The target is a DUF3783 domain-containing protein from Clostridium.

Target sequence: MKSNGRMFIYGFDEEEIEGLKKIVTENKLPGFSKIDKNMSKMKIRDLIKGVNVLTYDEELPDCRLVLFNKFVDKEIETAIKAIRTISKSSPIFATVTPTSMNWTLKSLLDELNKEREWYIKNGYKNA

Starting minibinder sequence: MTEKERKERLERLFKEHIKELLIYIEAGMSLEYIQMIMKRYDPEITKDDAKEVYKIAIKYIKENE

Here is the predicted structure of the unmutated complex.
Amino acid sequence: MKSNGRMFIYGFDEEEIEGLKKIVTENKLPGFSKIDKNMSKMKIRDLIKGVNVLTYDEELPDCRLVLFNKFVDKEIETAIKAIRTISKSSPIFATVTPTSMNWTLKSLLDELNKEREWYIKNGYKNA
Amino acid sequence: MTEKERKERLERLFKEHIKELLIYIEAGMSLEYIQMIMKRYDPEITKDDAKEVYKIAIKYIKENE
Repeated sequence: MKSNGRMFIYGFDEEEIEGLKKIVTENKLPGFSKIDKNMSKMKIRDLIKGVNVLTYDEELPDCRLVLFNKFVDKEIETAIKAIRTISKSSPIFATVTPTSMNWTLKSLLDELNKEREWYIKNGYKNA
Repeated sequence: MTEKERKERLERLFKEHIKELLIYIEAGMSLEYIQMIMKRYDPEITKDDAKEVYKIAIKYIKENE
């Protein structure tokens, strides 16, 4: 079953992007859009609507992010399993929520990296 | 509610919904997502409660390996 969802990805290189295209096709997943570091001050609600890229440099964490919007749970499970087979490092996986929609990309990434550090301290295997 | 009662409640919630919760906890989904899932069962679940359930899940995984 295919929803009207979209994945938003950050930090993947060109080889990984080609792999992701195959994953989307082979698993009949919703498509994806790339996020750029010059979107750092965009709110997530504007980012998911495809607002034009702002030319504003700000340092973002050096990490890989997959941000799911409007994916059903089965699609998320499938995507995670497949993406881990082609990613060169462990991505951060998250969803768009009513709370996170009001955050900037910078704030979201900062919070998610704090959570990853906590997970590592508490035995998270996939960090 | 005491910390003992809170942890016992969260352990029961985990065991009642273990299949769904483990899928997402092992996947490394954000705590906000885990909290959202848990709120389907108990709307008073906090992010700290989600952290506690994550710890319970990790312990469970290690004990059953």

All structures and binding effects described here are predicted by computation, and none has been measured in a laboratory.

The first step makes the replacement I23K in helix 1 of the binder, and is predicted to be neutral. Ile23 rests against the target's Glu77. Lysine keeps that contact and adds a salt bridge to the same residue, while a backbone hydrogen bond from binder Glu26 to target Asn126 disappears. Gain and loss may cancel. The starting design remains the reference, the best design so far and the one to which each new replacement is applied.

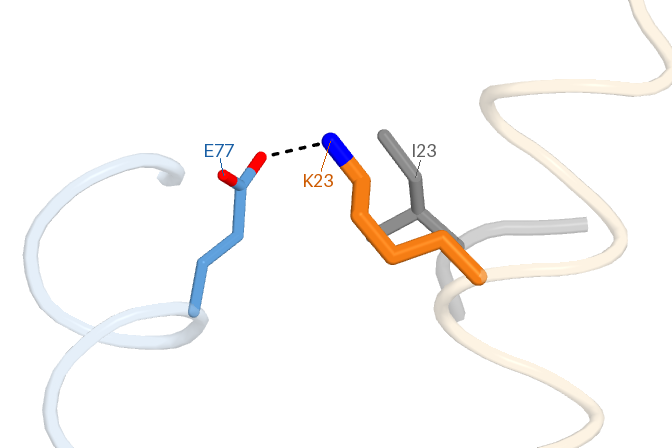
I23K beside target Glu77, with the old side chain in gray, the new one in orange and the target's residues in blue. Dashes in these pictures mark polar contacts in a single prediction; some don't hold up in repeat predictions, and the text doesn't count them.

With Y24F, also in helix 1, computed binding stays about level. Tyr24 only grazes the target's Asp73, whereas phenylalanine lies against Asp73, Ile76 and Glu77. The added contact brings no evident advantage, and tyrosine is retained.

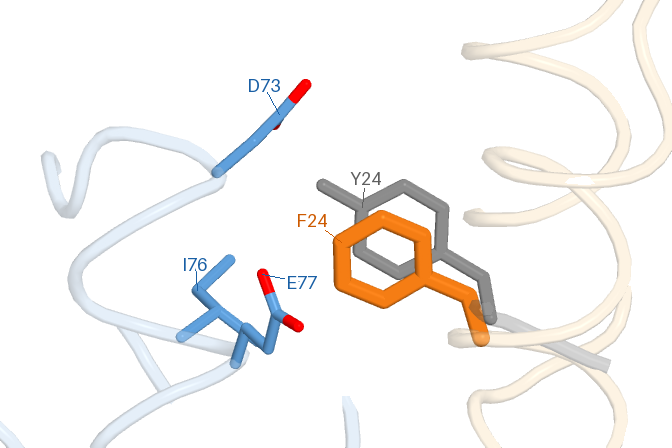
Y24F with target residues Asp73, Ile76 and Glu77.

The next step, I58M in helix 3, increases predicted affinity greatly. Ile58 scarcely reaches the target's Asn122 and Gly123, while the longer, unbranched methionine settles onto Gly123. Its flexibility may help it fit this loop, although that modest contact hardly explains so large an effect, especially as binder Glu26 loses its hydrogen bond to target Asn126 and binder Lys47 its salt bridge to target Glu111. The Met58 variant becomes the reference.

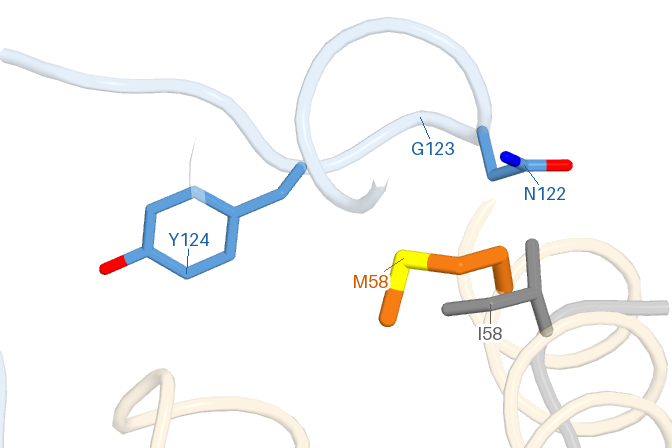
I58M near Asn122, Gly123 and Tyr124 of the target.

K51F, in the same helix, is predicted to be strongly deleterious. Lys51 leans on the target's Trp118, and an aromatic ring might seem a natural partner for tryptophan. The variant cannot be placed reliably on the target, however, so there are no new contacts from which to read a cause. Lys51 stays.

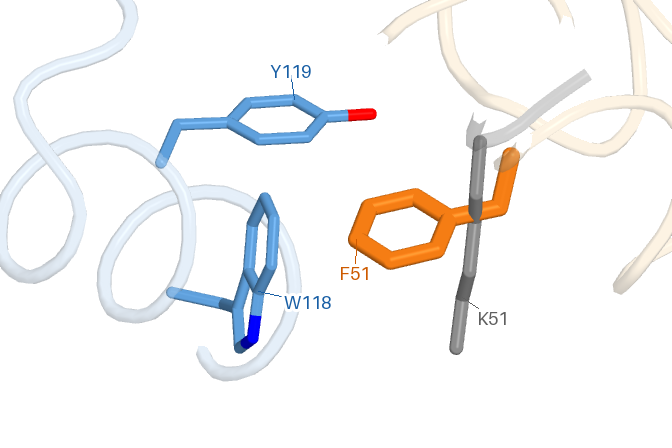
K51F shown with the target's Trp118 and Tyr119.

When E32S is made in helix 2, computed binding goes down sharply. Glu32 touches the target's Thr97 and forms a hydrogen bond with it. Serine is shorter and uncharged, but this variant also yields no trustworthy model of the complex, so the drop cannot be assigned to any particular lost contact. The reference is unchanged.

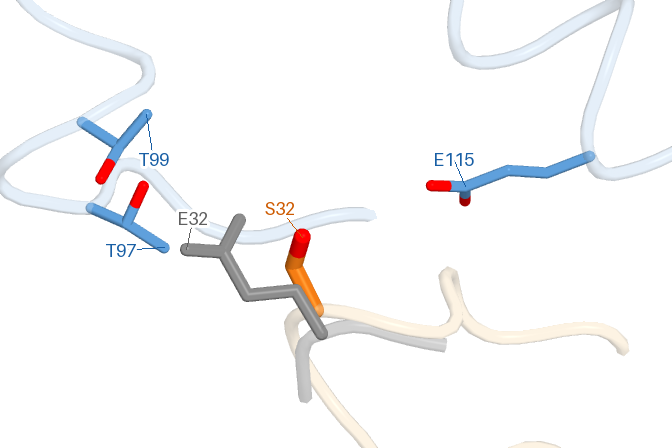
E32S with target Thr97, Thr99 and Glu115.

Back in helix 1, I23F outperforms the reference in silico by a wide margin. Where isoleucine meets only Glu77 of the target, phenylalanine spans Glu77, Ile80 and Lys81, on neighboring turns of one helix. The broad ring probably covers both the hydrophobic isoleucine and the nonpolar stems of the charged residues. Elsewhere, binder Glu20 no longer sits near the like charge of target Asp73, which may also help, while binder Ala27 and Met29 give up contacts with target Ile80 and Ile76, respectively. Phe23 is carried forward with Met58.

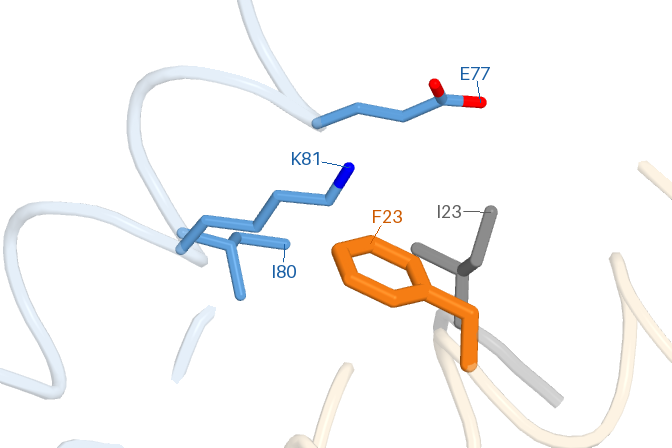
I23F against the target's Glu77, Ile80 and Lys81.

Y54F removes a hydroxyl group in helix 3, and predicted affinity increases. Tyr54 contacts the target's Trp118 and Tyr119; phenylalanine keeps both and adds Asn122 and Tyr124. Target Tyr124 also gains hydrogen bonds to the binder backbone at Glu26 and Gly28, and a contact with binder Met58. A plausible reading is that dropping the hydroxyl lets this target loop nestle closer. Phe54 joins the reference.

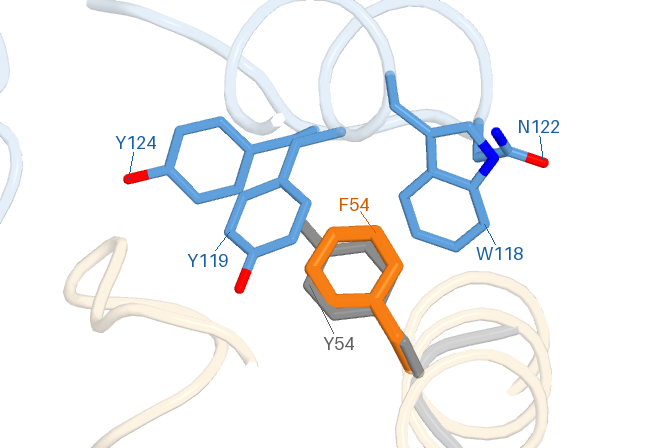
Y54F among target residues Trp118, Tyr119, Asn122 and Tyr124.

K51G deletes a side chain from helix 3 and is predicted to be neutral. The lysine's contact with target Trp118 all but vanishes with glycine, which suggests that it contributes little. The earlier result with phenylalanine is therefore unlikely to reflect the loss of lysine alone, though the reference has changed since. The replacement is not kept.

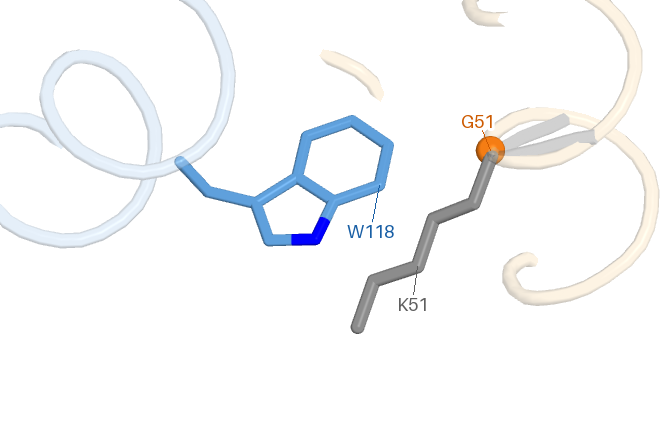
K51G next to Trp118 of the target.

The step F54I gives a design that is inferior by the score. Isoleucine still meets the target's Trp118 and Tyr119 but falls short of Asn122 and Tyr124. Binder Gly28 loses its hydrogen bond to target Tyr124, and binder Leu31 its interactions with target Tyr119. New contacts from binder Met58 to target Tyr119 and Asn122, and a salt bridge from binder Lys47 to target Glu111, do not compensate. The site seems to need the reach of a ring as well as its hydrophobicity, and Phe54 remains.

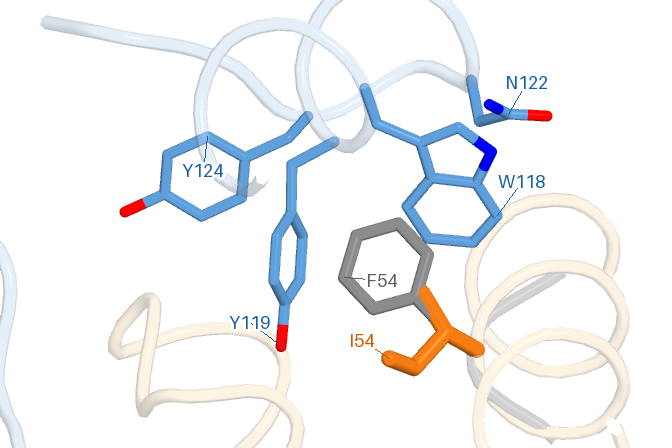
F54I with the target's Trp118, Tyr119, Asn122 and Tyr124.

G28W, in the loop between helices 1 and 2, underperforms badly in silico. The backbone of Gly28 forms hydrogen bonds with the target's Phe93, Arg116 and Tyr124. Tryptophan preserves the bond to Phe93, still bonds to Tyr124, and spreads over target Arg116, Tyr119, Ile120, Tyr124 and Ala127, but the backbone bond to Arg116 is gone. The bulky ring may crowd the site, or the loop may need a conformation that glycine adopts most easily. A longer list of contacts need not mean a better fit, and Gly28 is retained.

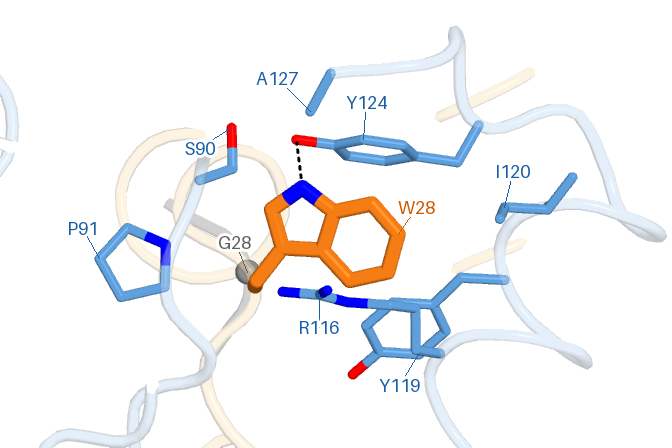
G28W with target residues including Arg116, Tyr119, Ile120, Tyr124 and Ala127.

E32S is now applied to the reference containing Phe23 and Phe54, and computed binding is essentially unchanged. Serine loses the glutamate's hydrogen bond to target Thr97 and only brushes that residue, so the bond appears dispensable here. Perhaps the improved contacts elsewhere let this design absorb a change that the earlier one could not. The effect of a replacement can thus depend on its background. Glu32 stays.

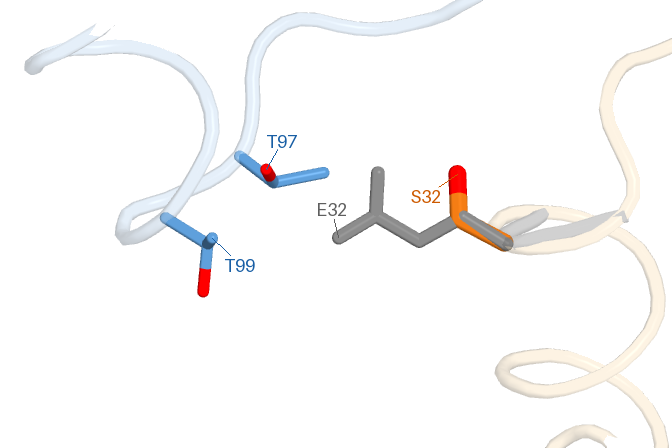
E32S beside target Thr97 and Thr99.

Predicted affinity decreases with Y33L, one position further along helix 2. Tyr33 makes a hydrogen bond to the target's Asp73 and lies against Ile76 and Thr95. Leucine keeps Thr95 and picks up Ala94, but has no hydroxyl for Asp73 and misses Ile76. Binder Met36 gains a contact with target Thr95, while binder Met29 loses one with target Phe93. Tyrosine probably suits this spot because it serves polar and nonpolar partners at once, and it is kept.

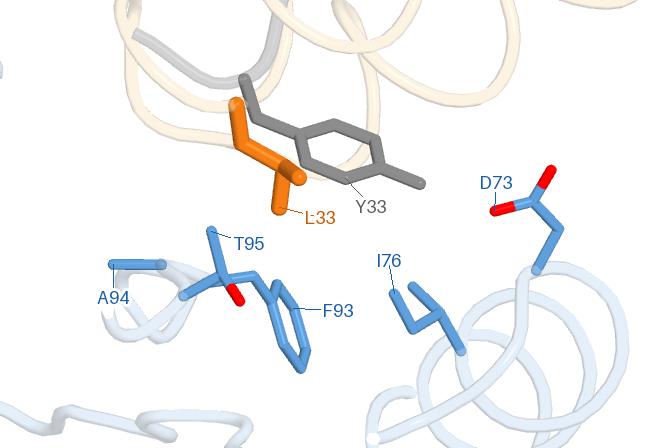
Y33L with Asp73, Ile76, Phe93, Ala94 and Thr95 of the target.

The loop replacement S30K is on a par with the reference by the score. Like serine, lysine pairs its backbone with that of target Phe93 and touches Ala94, and it also reaches target Leu112. Binder Ala27 gains a backbone hydrogen bond to target Tyr124, but binder Leu31 loses its packing against target Glu115, and binder Glu32 parts from target Thr97. These shifts may offset one another, and Ser30 remains.

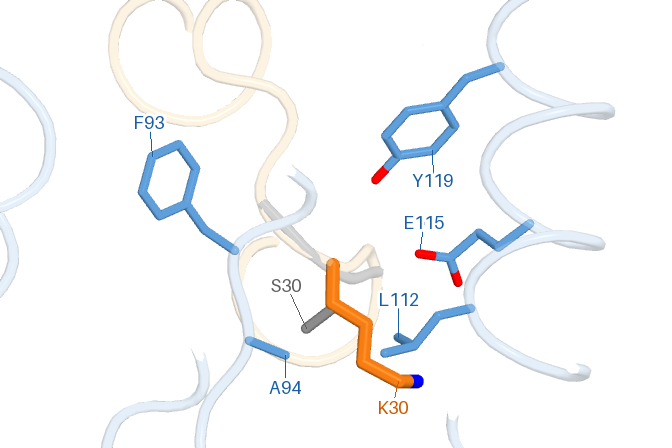
S30K near target Phe93, Ala94, Leu112, Glu115 and Tyr119.

At the start of helix 2, L31F makes computed binding go down steeply. Leu31 fits against the target's Glu115 and Tyr119, and its backbone forms hydrogen bonds with both. Phenylalanine adds a contact with target Trp118 but forfeits the bond to Tyr119. The larger side chain probably pushes the backbone out of its favored position, and the reference keeps leucine.

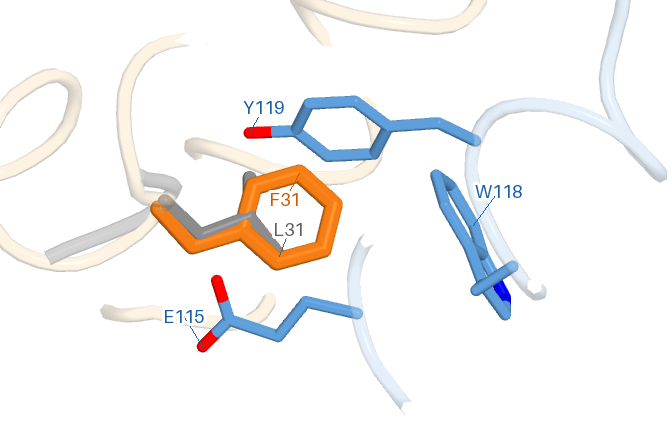
L31F with target Glu115, Trp118 and Tyr119.

K51R, a conservative replacement in helix 3, leaves predicted affinity about where it was. Arginine retains the positive charge and rests on target Trp118 much as lysine does, so the interface has little to distinguish them. Lys51 is retained.

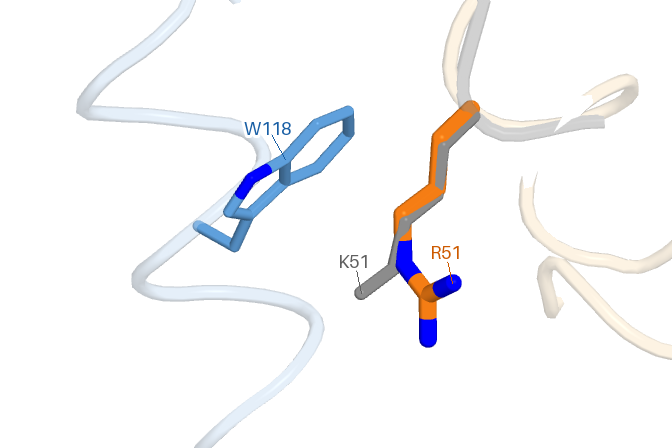
K51R alongside the target's Trp118.

S30V, in the loop before helix 2, is predicted to be neutral. Valine maintains the backbone hydrogen bond to target Phe93 and the contact with Ala94. Binder Leu31 gains a contact with target Trp118 and binder Lys47 a salt bridge with target Glu115, while binder Glu32 loses its hydrogen bond to target Thr97. Since serine, lysine and valine fare alike, position 30 seems to act mainly through its backbone. The reference stands.

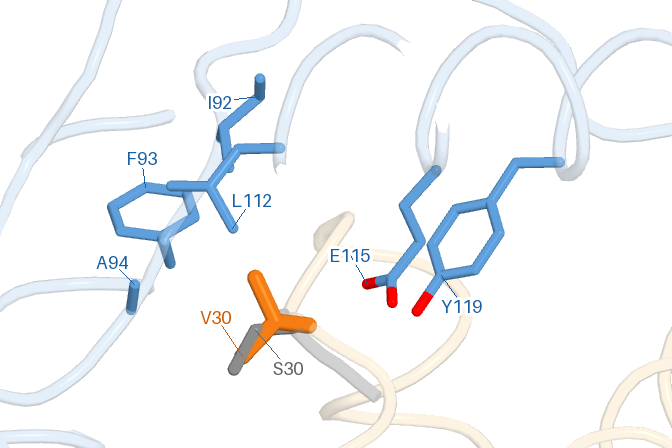
S30V with target residues including Phe93, Ala94, Leu112 and Glu115.

The best design overall carries I23F, Y54F and I58M. It is far superior to the starting design by the score, and its interface is modelled with confidence.

Final sequence: MTEKERKERLERLFKEHIKELLFYIEAGMSLEYIQMIMKRYDPEITKDDAKEVFKIAMKYIKENE

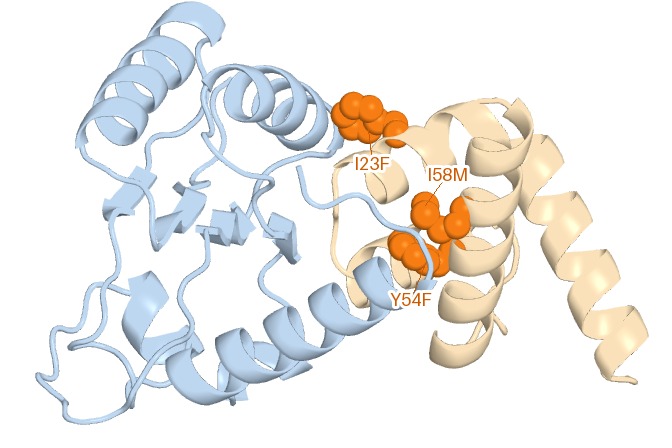
The whole final complex, with the target in pale blue, the binder in pale orange and the side chains that differ from the start as orange spheres.

For this target, the predictions favor a binder with nonpolar side chains on either side of a loop held by backbone hydrogen bonds. On one side, phenylalanine at binder position 23 covers the target's Glu77, Ile80 and Lys81, and tyrosine at 33 offers a hydroxyl to target Asp73 and a ring to Ile76 and Thr95. On the other, phenylalanine at 54, preferred to both tyrosine and isoleucine, joins a flexible methionine at 58 in engaging the target from Trp118 to Tyr124. Between them, the backbone of binder residues 28 to 31 bonds to the target's Phe93, Glu115, Arg116, Tyr119 and Tyr124, with glycine favored at 28 and leucine at 31.

Other binder positions are more forgiving: 30 accepts lysine or valine, 51 accepts glycine or arginine, and 32 accepts serine, though only in the later of the two backgrounds tried. The predictions argue against tryptophan at 28, phenylalanine at 31 or 51, and exchanging the rings at 33 and 54 for branched aliphatic side chains. They favor added bulk where it extends the packing while leaving the loop's backbone hydrogen bonds intact.